Reshaping a minibinder for very short patch repair endonuclease

The target was a bacterial very short patch repair endonuclease: MVDRLTPEQRHKNMQRIRNKDSDIELLLRKELWRRGLHYRKNVKHIVGCPDIAFKGLKIAVFCDSEFWHGYDWLNRKDDFKTNREFWIAKIERNMIRDQEVNELLISNGWYVLRFWGKQIKQDVSYCADMIEQAVEERRRCYIKQ

The starting design was a 63-residue minibinder: MKKEAQKILMELQRMVKEIKGVSKEFKKMLKLSLKYLKKTIDVGHFVEFKVQAKWLEEILKKQ

Backbone model:
């Protein structure tokens, strides 16, 4: 059986994926704001353009979409029915880029926190707890200097 | 916590060494992930280690 999408259906699916990712980022940002954690969003000048950054503390947070960043990849790569080689190559390049970004950031003293969209949706409070813990740890470290 | 993380990393390293039927690019990604995990242990970023190790473990269980 061939599971084919028309161009219109493909465009609509991509819009839904982007809208879902935006909602997940907003959910985490709202919780951080509620806790009084003052962050910068969409910081272009930091490697990888993290979704959330605490610049003075060198904490970078990424909200990773399952589709674009290869969650459960060995199962999910078989879901592509058309343009399979293109999509597999694209997702695997994204995954490699993610690791290269991680390496650059951690080597430059950044605390990186990557959360999957599912984690944020299922338990935003846990994700915010972990970010808050990193913030407190860094405040102690940098205030002493 | 560091000792537990090191045990998890050793098991993940073994799983990546033995993995078959994956692309060159995917295996490169796995190796980069392991290198990153080791650094998270070395600098004490255990929240990030836990999240990423769980993700990698779930991927590798498919084998």
């Amino acid at each position: 059986m061939v599971d084919r999408l028309t161009p219109e259906q493909r465009h609509k699916n991509m819009q839904r994926i982007r809208n879902k990712d935006s909602d997940i980022e907003l959910l985490l940002r709202k919780e951080l704001w509620r806790r009084g954690l003052h962050y910068r969003k969409n910081v272009k000048h930091i490697v990888g353009c993290p979704d959330i950054a605490f610049k003075g503390l060198k904490i970078a947070v990424f909200c990773d979409s399952e589709f674009w960043h290869g969650y459960d990849w060995l199962n999910r790569k078989d879901d592509f029915k058309t343009n399979r080689e293109f999509w597999i190559a694209k997702i695997e390049r994204n995954m490699i880029r993610d690791q290269e970004v991680n390496e650059l950031l951690i080597s430059n003293g950044w605390y990186v926190l990557r959360f999957w969209g599912k984690q944020i949706k299922q338990d935003v409070s846990y994700c915010a707890d972990m970010i808050e813990q990193a913030v407190e740890e860094r405040r102690r470290c940098y205030i002493k200097q | 916590m560091k000792k537990e993380a090191q045990k998890i990393l050793m098991e993940l390293q073994r799983m990546v060494k033995e993995i078959k039927g994956v692309s060159k690019e995917f295996k490169k990604m796995l190796k980069l992930s392991l290198k990153y995990l080791k650094k998270t242990i070395d600098v004490g970023h255990f929240v990030e280690f836990k999240v990423q190790a769980k993700w990698l473990e779930e991927i590798l269980k498919k084998q």

The binder's second helix lay along a target helix carrying Glu92, Met95, Ile96, Gln99, Glu103 and Ile106, a mix of greasy, polar and acidic side chains. Its third helix met the target strand from Tyr111 to Trp116 and reached toward Tyr71 and Leu74. Below, residues numbered up to 63 are the binder's, and higher numbers are the target's. All structures were computed, and each shift in binding is a prediction model's assessment of the interface, not a measurement.

The first variant was Gln6Val + Tyr36Glu + Val51Asn. Gln6 had no steady partner, Tyr36 rested on the target's Asn102 and Ile106, and Val51 grazed Arg114, Phe115 and Gln119. The changes were predicted to impair binding severely. The binder could not be placed reliably, so it is only a guess that losing two hydrophobic side chains was to blame.

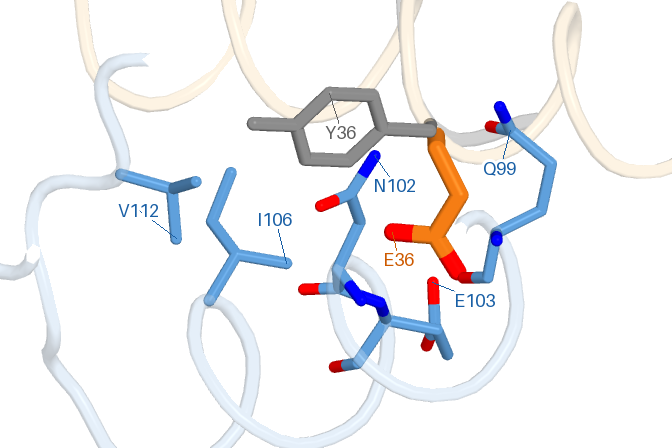
Tyr36Glu overlaid on the earlier pose near the target's Asn102, Glu103 and Ile106, with the old side chain gray, the new one orange and target residues blue. Only one of the repeated predictions is pictured each time, with dashes for its possible hydrogen bonds; the discussion ignores those that don't recur across predictions.

Next came Lys39Glu + His45Asn. Lys39 formed a salt bridge with the target's Glu103, touched Ile106 and hydrogen-bonded to Ser107, while His45 leaned on Tyr111. This was expected to be a much weaker binder. No dependable pose emerged, though an acid facing Glu103 would plausibly turn attraction into repulsion.

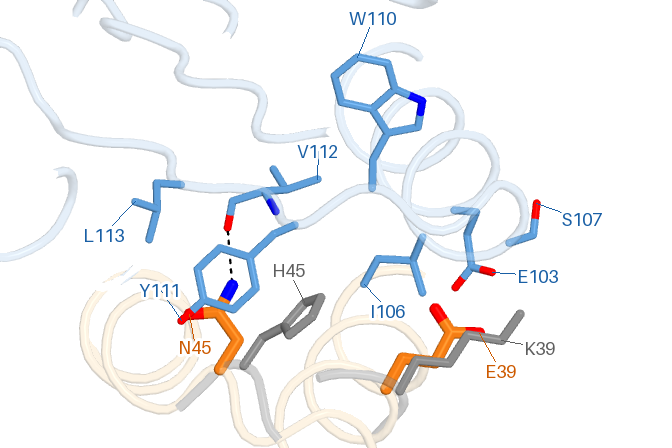
Lys39Glu + His45Asn with the target's Glu103, Ser107 and Tyr111.

In Val47Tyr + Glu48Asn, the old valine touched the target's Leu113, Met130 and Gln133, and the glutamate lay on Val112 and Leu113, hydrogen-bonding to the Arg114 backbone. Binding was predicted to be greatly impaired. Tyr47 reached Phe115, Gln119 and Tyr126, and Asn48 bonded to the Val112 backbone, but positions 48 and 52 both lost their bonds to Arg114. The new contacts may have come with a poorer fit along the strand.

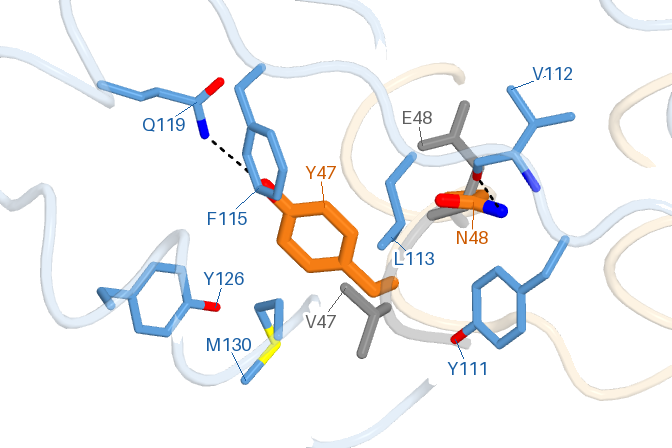
Val47Tyr + Glu48Asn among the target's Val112, Leu113, Gln119 and Tyr126.

Ile19Val + Lys28Val + Lys39Asp replaced residues that brushed the target's Leu74, lay against Ile96 and paired with Glu103, respectively. A weaker binder was expected. The pose shifted, neither valine held a contact, and Asp39 sat near Glu103, again suggesting charge repulsion.

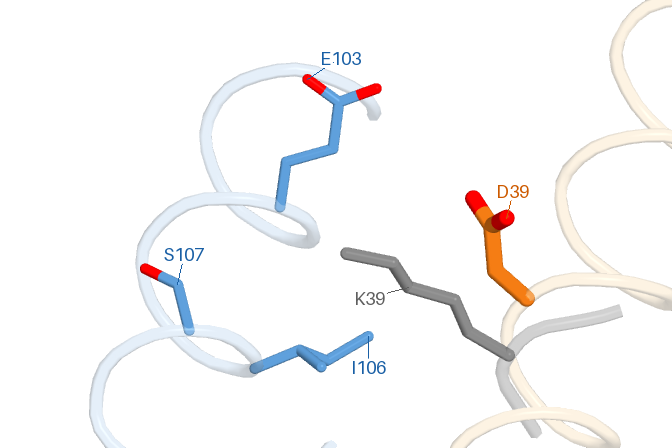
Lys39Asp beside the target's Glu103, Ile106 and Ser107.

Leu32Lys + Glu48Gln + Trp55Phe altered a leucine on the target's Gln99, the glutamate bonded to Arg114, and a tryptophan against Tyr71, Met95 and Trp116. It was predicted to improve binding and became the best design so far. Lys32 gained a salt bridge to Glu103, while Gln48 gave up the backbone bond and lay on Tyr111 and Val112. Phe55 settled against Asp64, Arg114, Phe115 and Trp116, its backbone hydrogen-bonding to Trp116. The smaller ring may fit better beside the strand, though no single change could be credited.

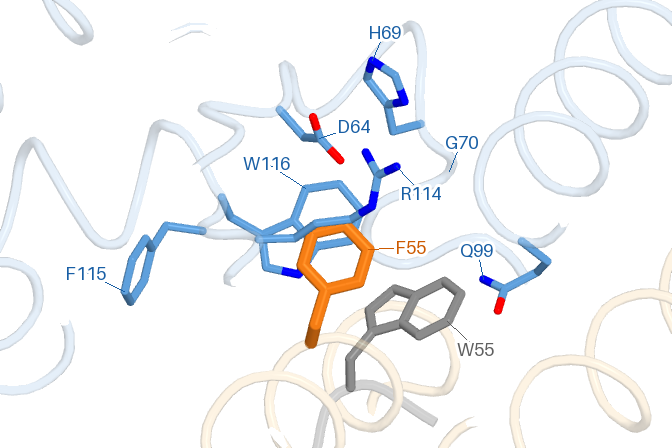
Trp55Phe with the target's Asp64, Arg114, Phe115 and Trp116.

With those changes carried forward, Phe46Ile + Phe55His + Leu60Arg replaced that ring and two fringe residues, Phe46 near the target's Tyr111 and Glu137, and Leu60 near Leu74. The variant was expected to be a far weaker binder and had no reliable pose. Histidine may be too polar for the ring's site, or the other changes may have unsettled the binder's helix.

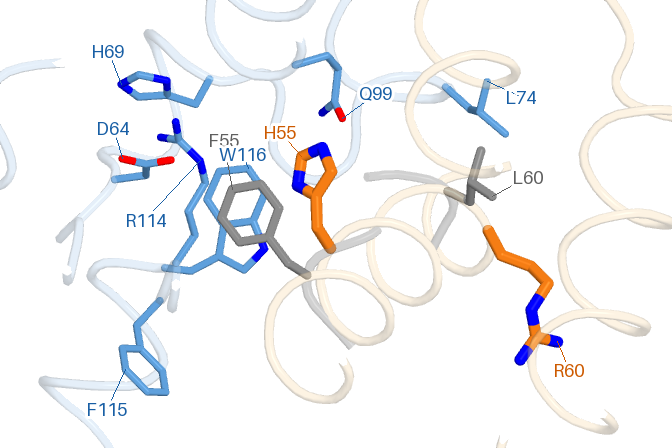
Phe55His + Leu60Arg overlaid on the earlier pose, near the target's Leu74, Phe115 and Trp116.

In Ser33Arg + Glu58Gly, the serine had only skimmed the target's Gln99. The glutamate touched Tyr71 and Trp116, hydrogen-bonded to Tyr71 and shared a backbone bond with Asp72. The pair was predicted to improve binding and joined the best design so far. Arg33 lay along Gln99 and bonded to the Met95 backbone, while Gly58 kept only the Asp72 bond. Elsewhere, Ile59 reached Met95, and Gly21 and Gln52 bonded to Lys77 and Val112, though the Lys32 salt bridge went. Arginine's reach, a closer approach allowed by glycine, or both may have helped.

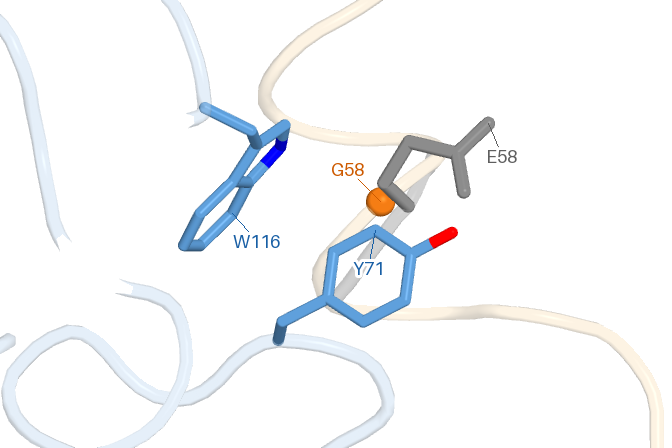
Glu58Gly next to the target's Tyr71 and Trp116.

Lys20Leu + Phe26Met followed on that background. Lys20 grazed the target's Leu74, and Phe26 nestled against Trp73, Glu92 and Met95. Predicted binding was about the same, and the changes were dropped. Leu20 stayed peripheral and Met26 traded Trp73 for Ile96, suggesting that a long hydrophobic chain could stand in for the ring.

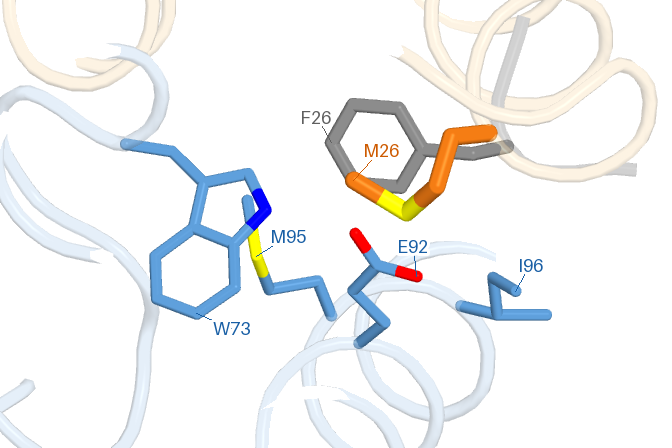
Phe26Met among the target's Trp73, Glu92, Met95 and Ile96.

Ile19Met + Gln63Asp changed two loop residues, one resting on the target's Leu74 and the other just reaching Leu74 and Asn75. No real change in binding was predicted. Met19 kept its contact and Asp63 had none, as might suit a tolerant edge of the interface.

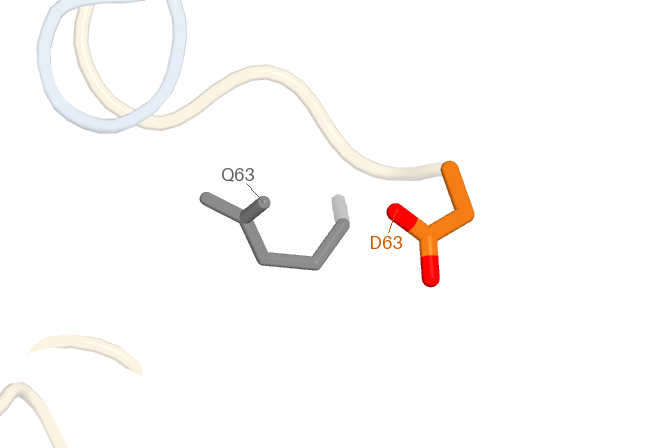
Gln63Asp with the old binder overlaid on the new pose and no target residue close enough to draw.

Met29Phe + Gln48Phe replaced a methionine spanning the target's Met95, Ile96 and Gln99 and a glutamine on Tyr111. It was predicted to impair binding. Phe29 kept the same partners and Phe48 added Leu113 and Ala134, but Arg33 and Gln52 lost their bonds to the target backbone. The rings may have disturbed that close fit, despite a restored Lys32 salt bridge.

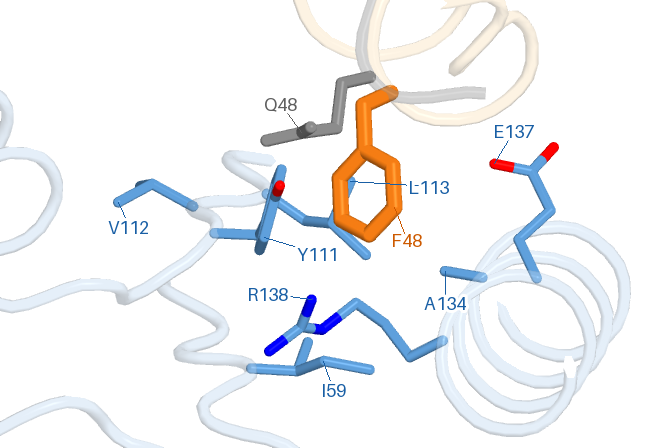
Gln48Phe against the target's Tyr111, Leu113 and Ala134.

Before Phe46Asn + Val47Trp, Phe46 had no lasting contact and Val47 touched the target's Met130, Gln133, Ala134 and Glu137. The variant was expected to bind about equally well. Asn46 remained free, while Trp47 covered Tyr111, Leu113, Gln133 and Ala134. Bulk alone at position 47 therefore seemed a poor explanation for the earlier tyrosine result.

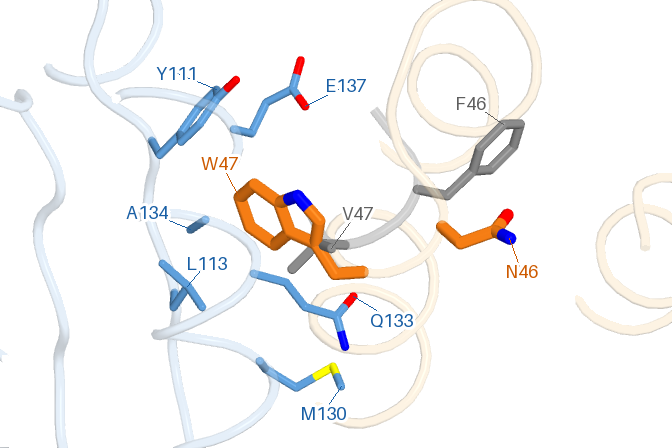
Phe46Asn + Val47Trp near the target's Tyr111, Leu113, Gln133 and Ala134.

Phe26Gln + Arg33Phe + Lys54Arg exchanged the ring on the target's Trp73 and Met95, the arginine bonded to Met95, and a lysine skimming Trp116 and Gln119. Binding was predicted to suffer badly. In a shifted pose, Gln26 touched Trp73 and Leu74, Phe33 scarcely reached Gln99, and Arg54 met Tyr126. Losing two holds on Met95 may have let the second helix slip.

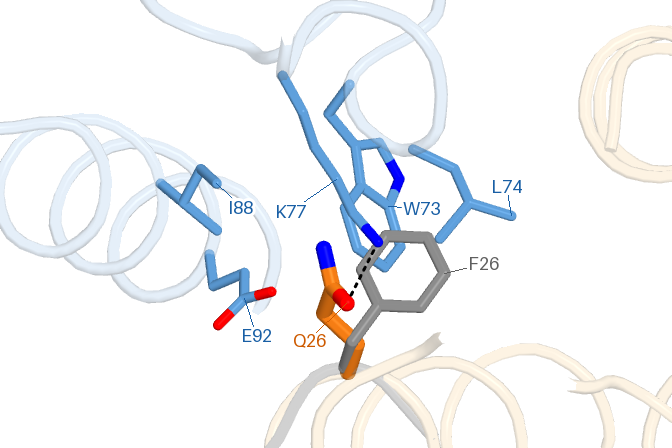
Phe26Gln near the target's Trp73, Leu74 and Glu92, with the old binder overlaid on the new pose.

Phe26Val + Tyr36Glu + Val51Asp changed the same ring, the tyrosine on the target's Ile106, and a valine now against Leu113, Phe115 and Met130. This was expected to be a weaker binder. Val26 touched only Glu92, Glu36 faced the like-charged Glu103, and Asp51 bonded to the Arg114 backbone but left Phe115 and Met130. Lost hydrophobic contact and repulsion were both plausible costs.

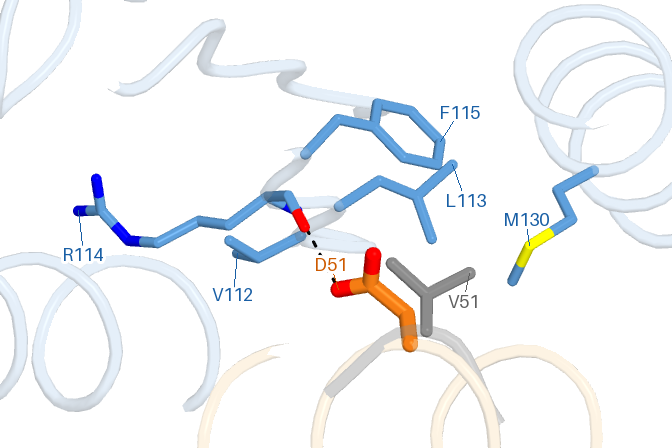
Val51Asp with the target's Leu113, Arg114, Phe115 and Met130.

In Gly21Asp + Gln52Phe + Ile59Met, the old residues hydrogen-bonded to the target's Lys77, Val112 and Trp73, respectively, and Ile59 also touched Met95 and Trp116. Predicted binding hardly moved. Asp21 and Met59 kept their backbone bonds, and Met59 stayed on Met95 and added a bond to Asp72. Phe52 lost the Val112 bond, which was apparently dispensable or compensated.

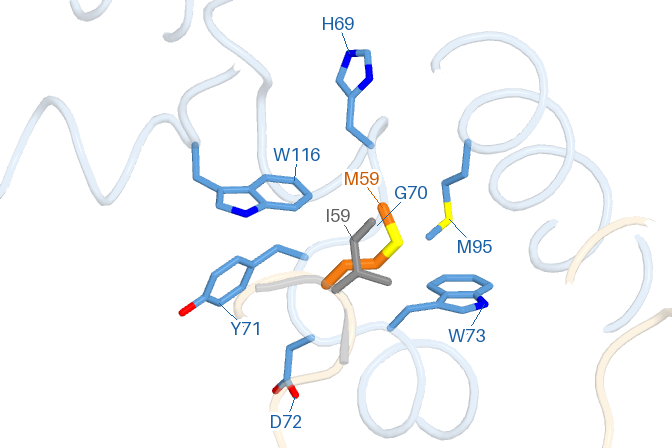
Ile59Met beside the target's Asp72, Trp73, Met95 and Trp116.

Ile19Phe + Ser23Arg + Ile59Lys replaced the isoleucine on the target's Leu74, a serine grazing Glu92, and the isoleucine on Met95 and Trp116. It was predicted to impair binding sharply. Phe19 stayed on Leu74, Arg23 gained salt bridges to Glu85 and Glu92, and Lys59 bonded to the His69 backbone. Placing lysine's charge against Met95 and Trp116 may have outweighed those gains. Arg33 also lost its Met95 bond and sat near the positive Arg114.

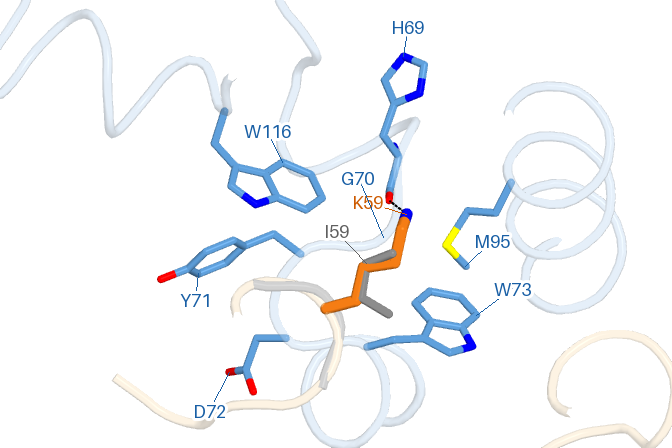
Ile59Lys among the target's His69, Trp73, Met95 and Trp116.

Phe26Trp + Ile59Leu + Lys62Met altered two residues touching the target's Met95 and a lysine without a steady partner. The variant was expected to be neither a stronger nor a weaker binder. Trp26 added Leu74, Leu59 held Met95 and bonded through its backbone to Asp72 and Trp73, and Met62 stayed free. Preserving hydrophobic character seemed sufficient.

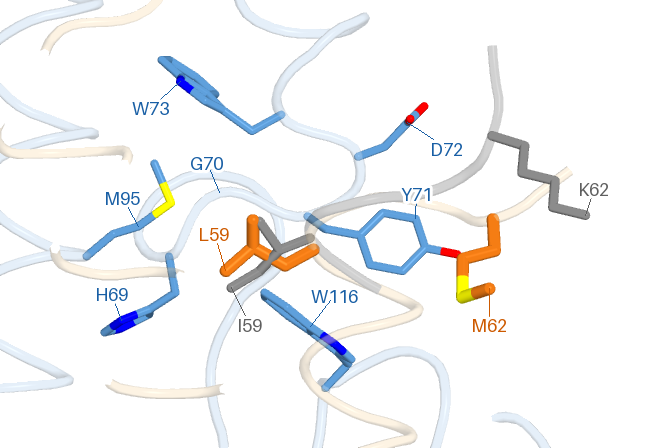
Ile59Leu + Lys62Met with the target's Asp72, Trp73 and Met95.

Gly58Ser + Lys61Glu changed the glycine bonded to the target's Asp72 and a lysine lying on Tyr71 and Asp72. The pair was predicted to impair binding. Ser58 touched Tyr71 and hydrogen-bonded to Trp116, while Phe55 lost its own bond to Trp116, and Glu61 made only glancing contacts. Serine may have competed for the tryptophan, or Asp72 may have repelled the new acid.

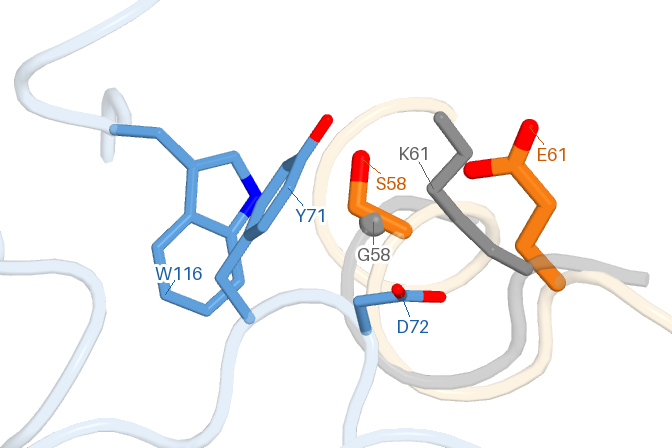
Gly58Ser + Lys61Glu next to the target's Tyr71, Asp72 and Trp116.

Gly21Glu + Phe26Gln + Phe55Tyr replaced the glycine bonded to the target's Lys77 and the rings on Trp73 and Phe115. The prediction was for a weaker binder. Glu21 kept its bond and Tyr55 added one to Asp64, but Gln26 touched only Glu92. Losing Trp73 and Met95 was a likely cost, though burying the new hydroxyl may also have mattered.

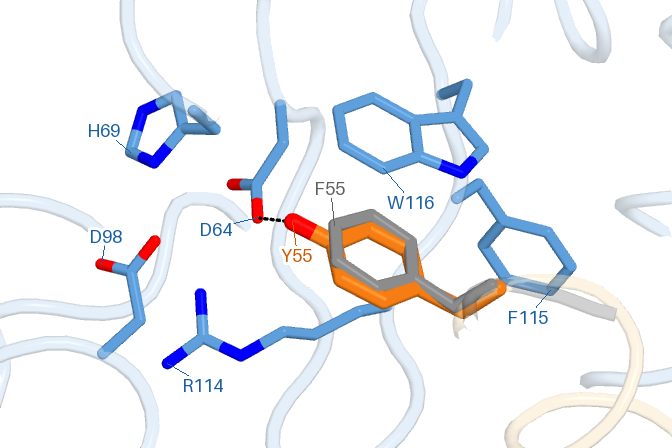
Phe55Tyr against the target's Asp64, Arg114, Phe115 and Trp116.

Tyr36Arg + Val47Ala + Gln48Glu changed residues resting on the target's Ile106, the helix around Ala134, and Tyr111. Binding was predicted to stay much the same. Arg36 and Glu48 kept those partners, and Ala47 touched Gln133 and Ala134 while its backbone bonded to Glu137. Arginine could presumably cover Ile106 without the charge conflict that glutamate brought.

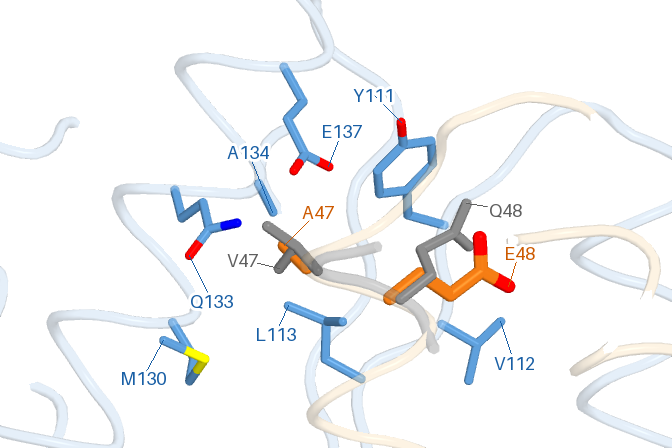
Val47Ala + Gln48Glu near the target's Tyr111, Gln133, Ala134 and Glu137.

The best design overall carried Leu32Lys + Ser33Arg + Glu48Gln + Trp55Phe + Glu58Gly and was expected to be a far stronger binder than the start, with a confidently modelled interface.

Its sequence was: MKKEAQKILMELQRMVKEIKGVSKEFKKMLKKRLKYLKKTIDVGHFVQFKVQAKFLEGILKKQ

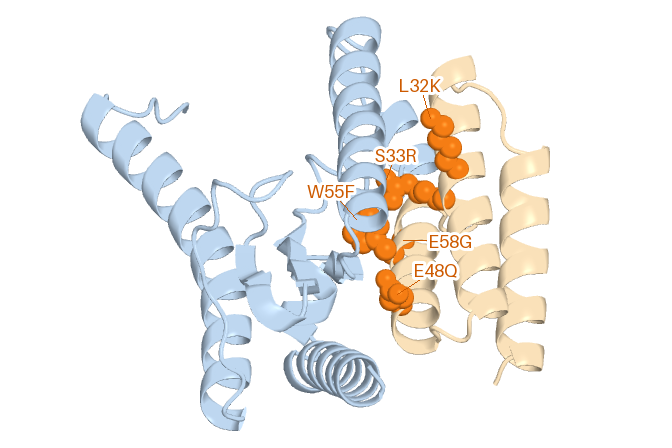
The final complex, with the target pale blue, the binder pale orange and side chains that differ from the start as orange spheres.

Because changes always came in groups, the lessons for single positions are inferences. The predictions favored hydrophobic cover for two target patches. Around Trp73, Met95 and Ile96, that meant phenylalanine, methionine or tryptophan at binder position 26, methionine at 29, and isoleucine, leucine or methionine at 59. Along Leu113 to Trp116, it meant valine at 51 and phenylalanine at 55. They also favored arginine at 33, reaching the Met95 backbone, together with glycine at 58, where the binder's backbone paired with the target's. Position 47 tolerated both alanine and tryptophan.

The predictions argued against acids at 36 and 39 near the target's Glu103, small or polar residues at 26, polar residues at 51, and charge at 59. Extra hydrogen bonds and salt bridges did not rescue variants that gave up the hydrophobic match.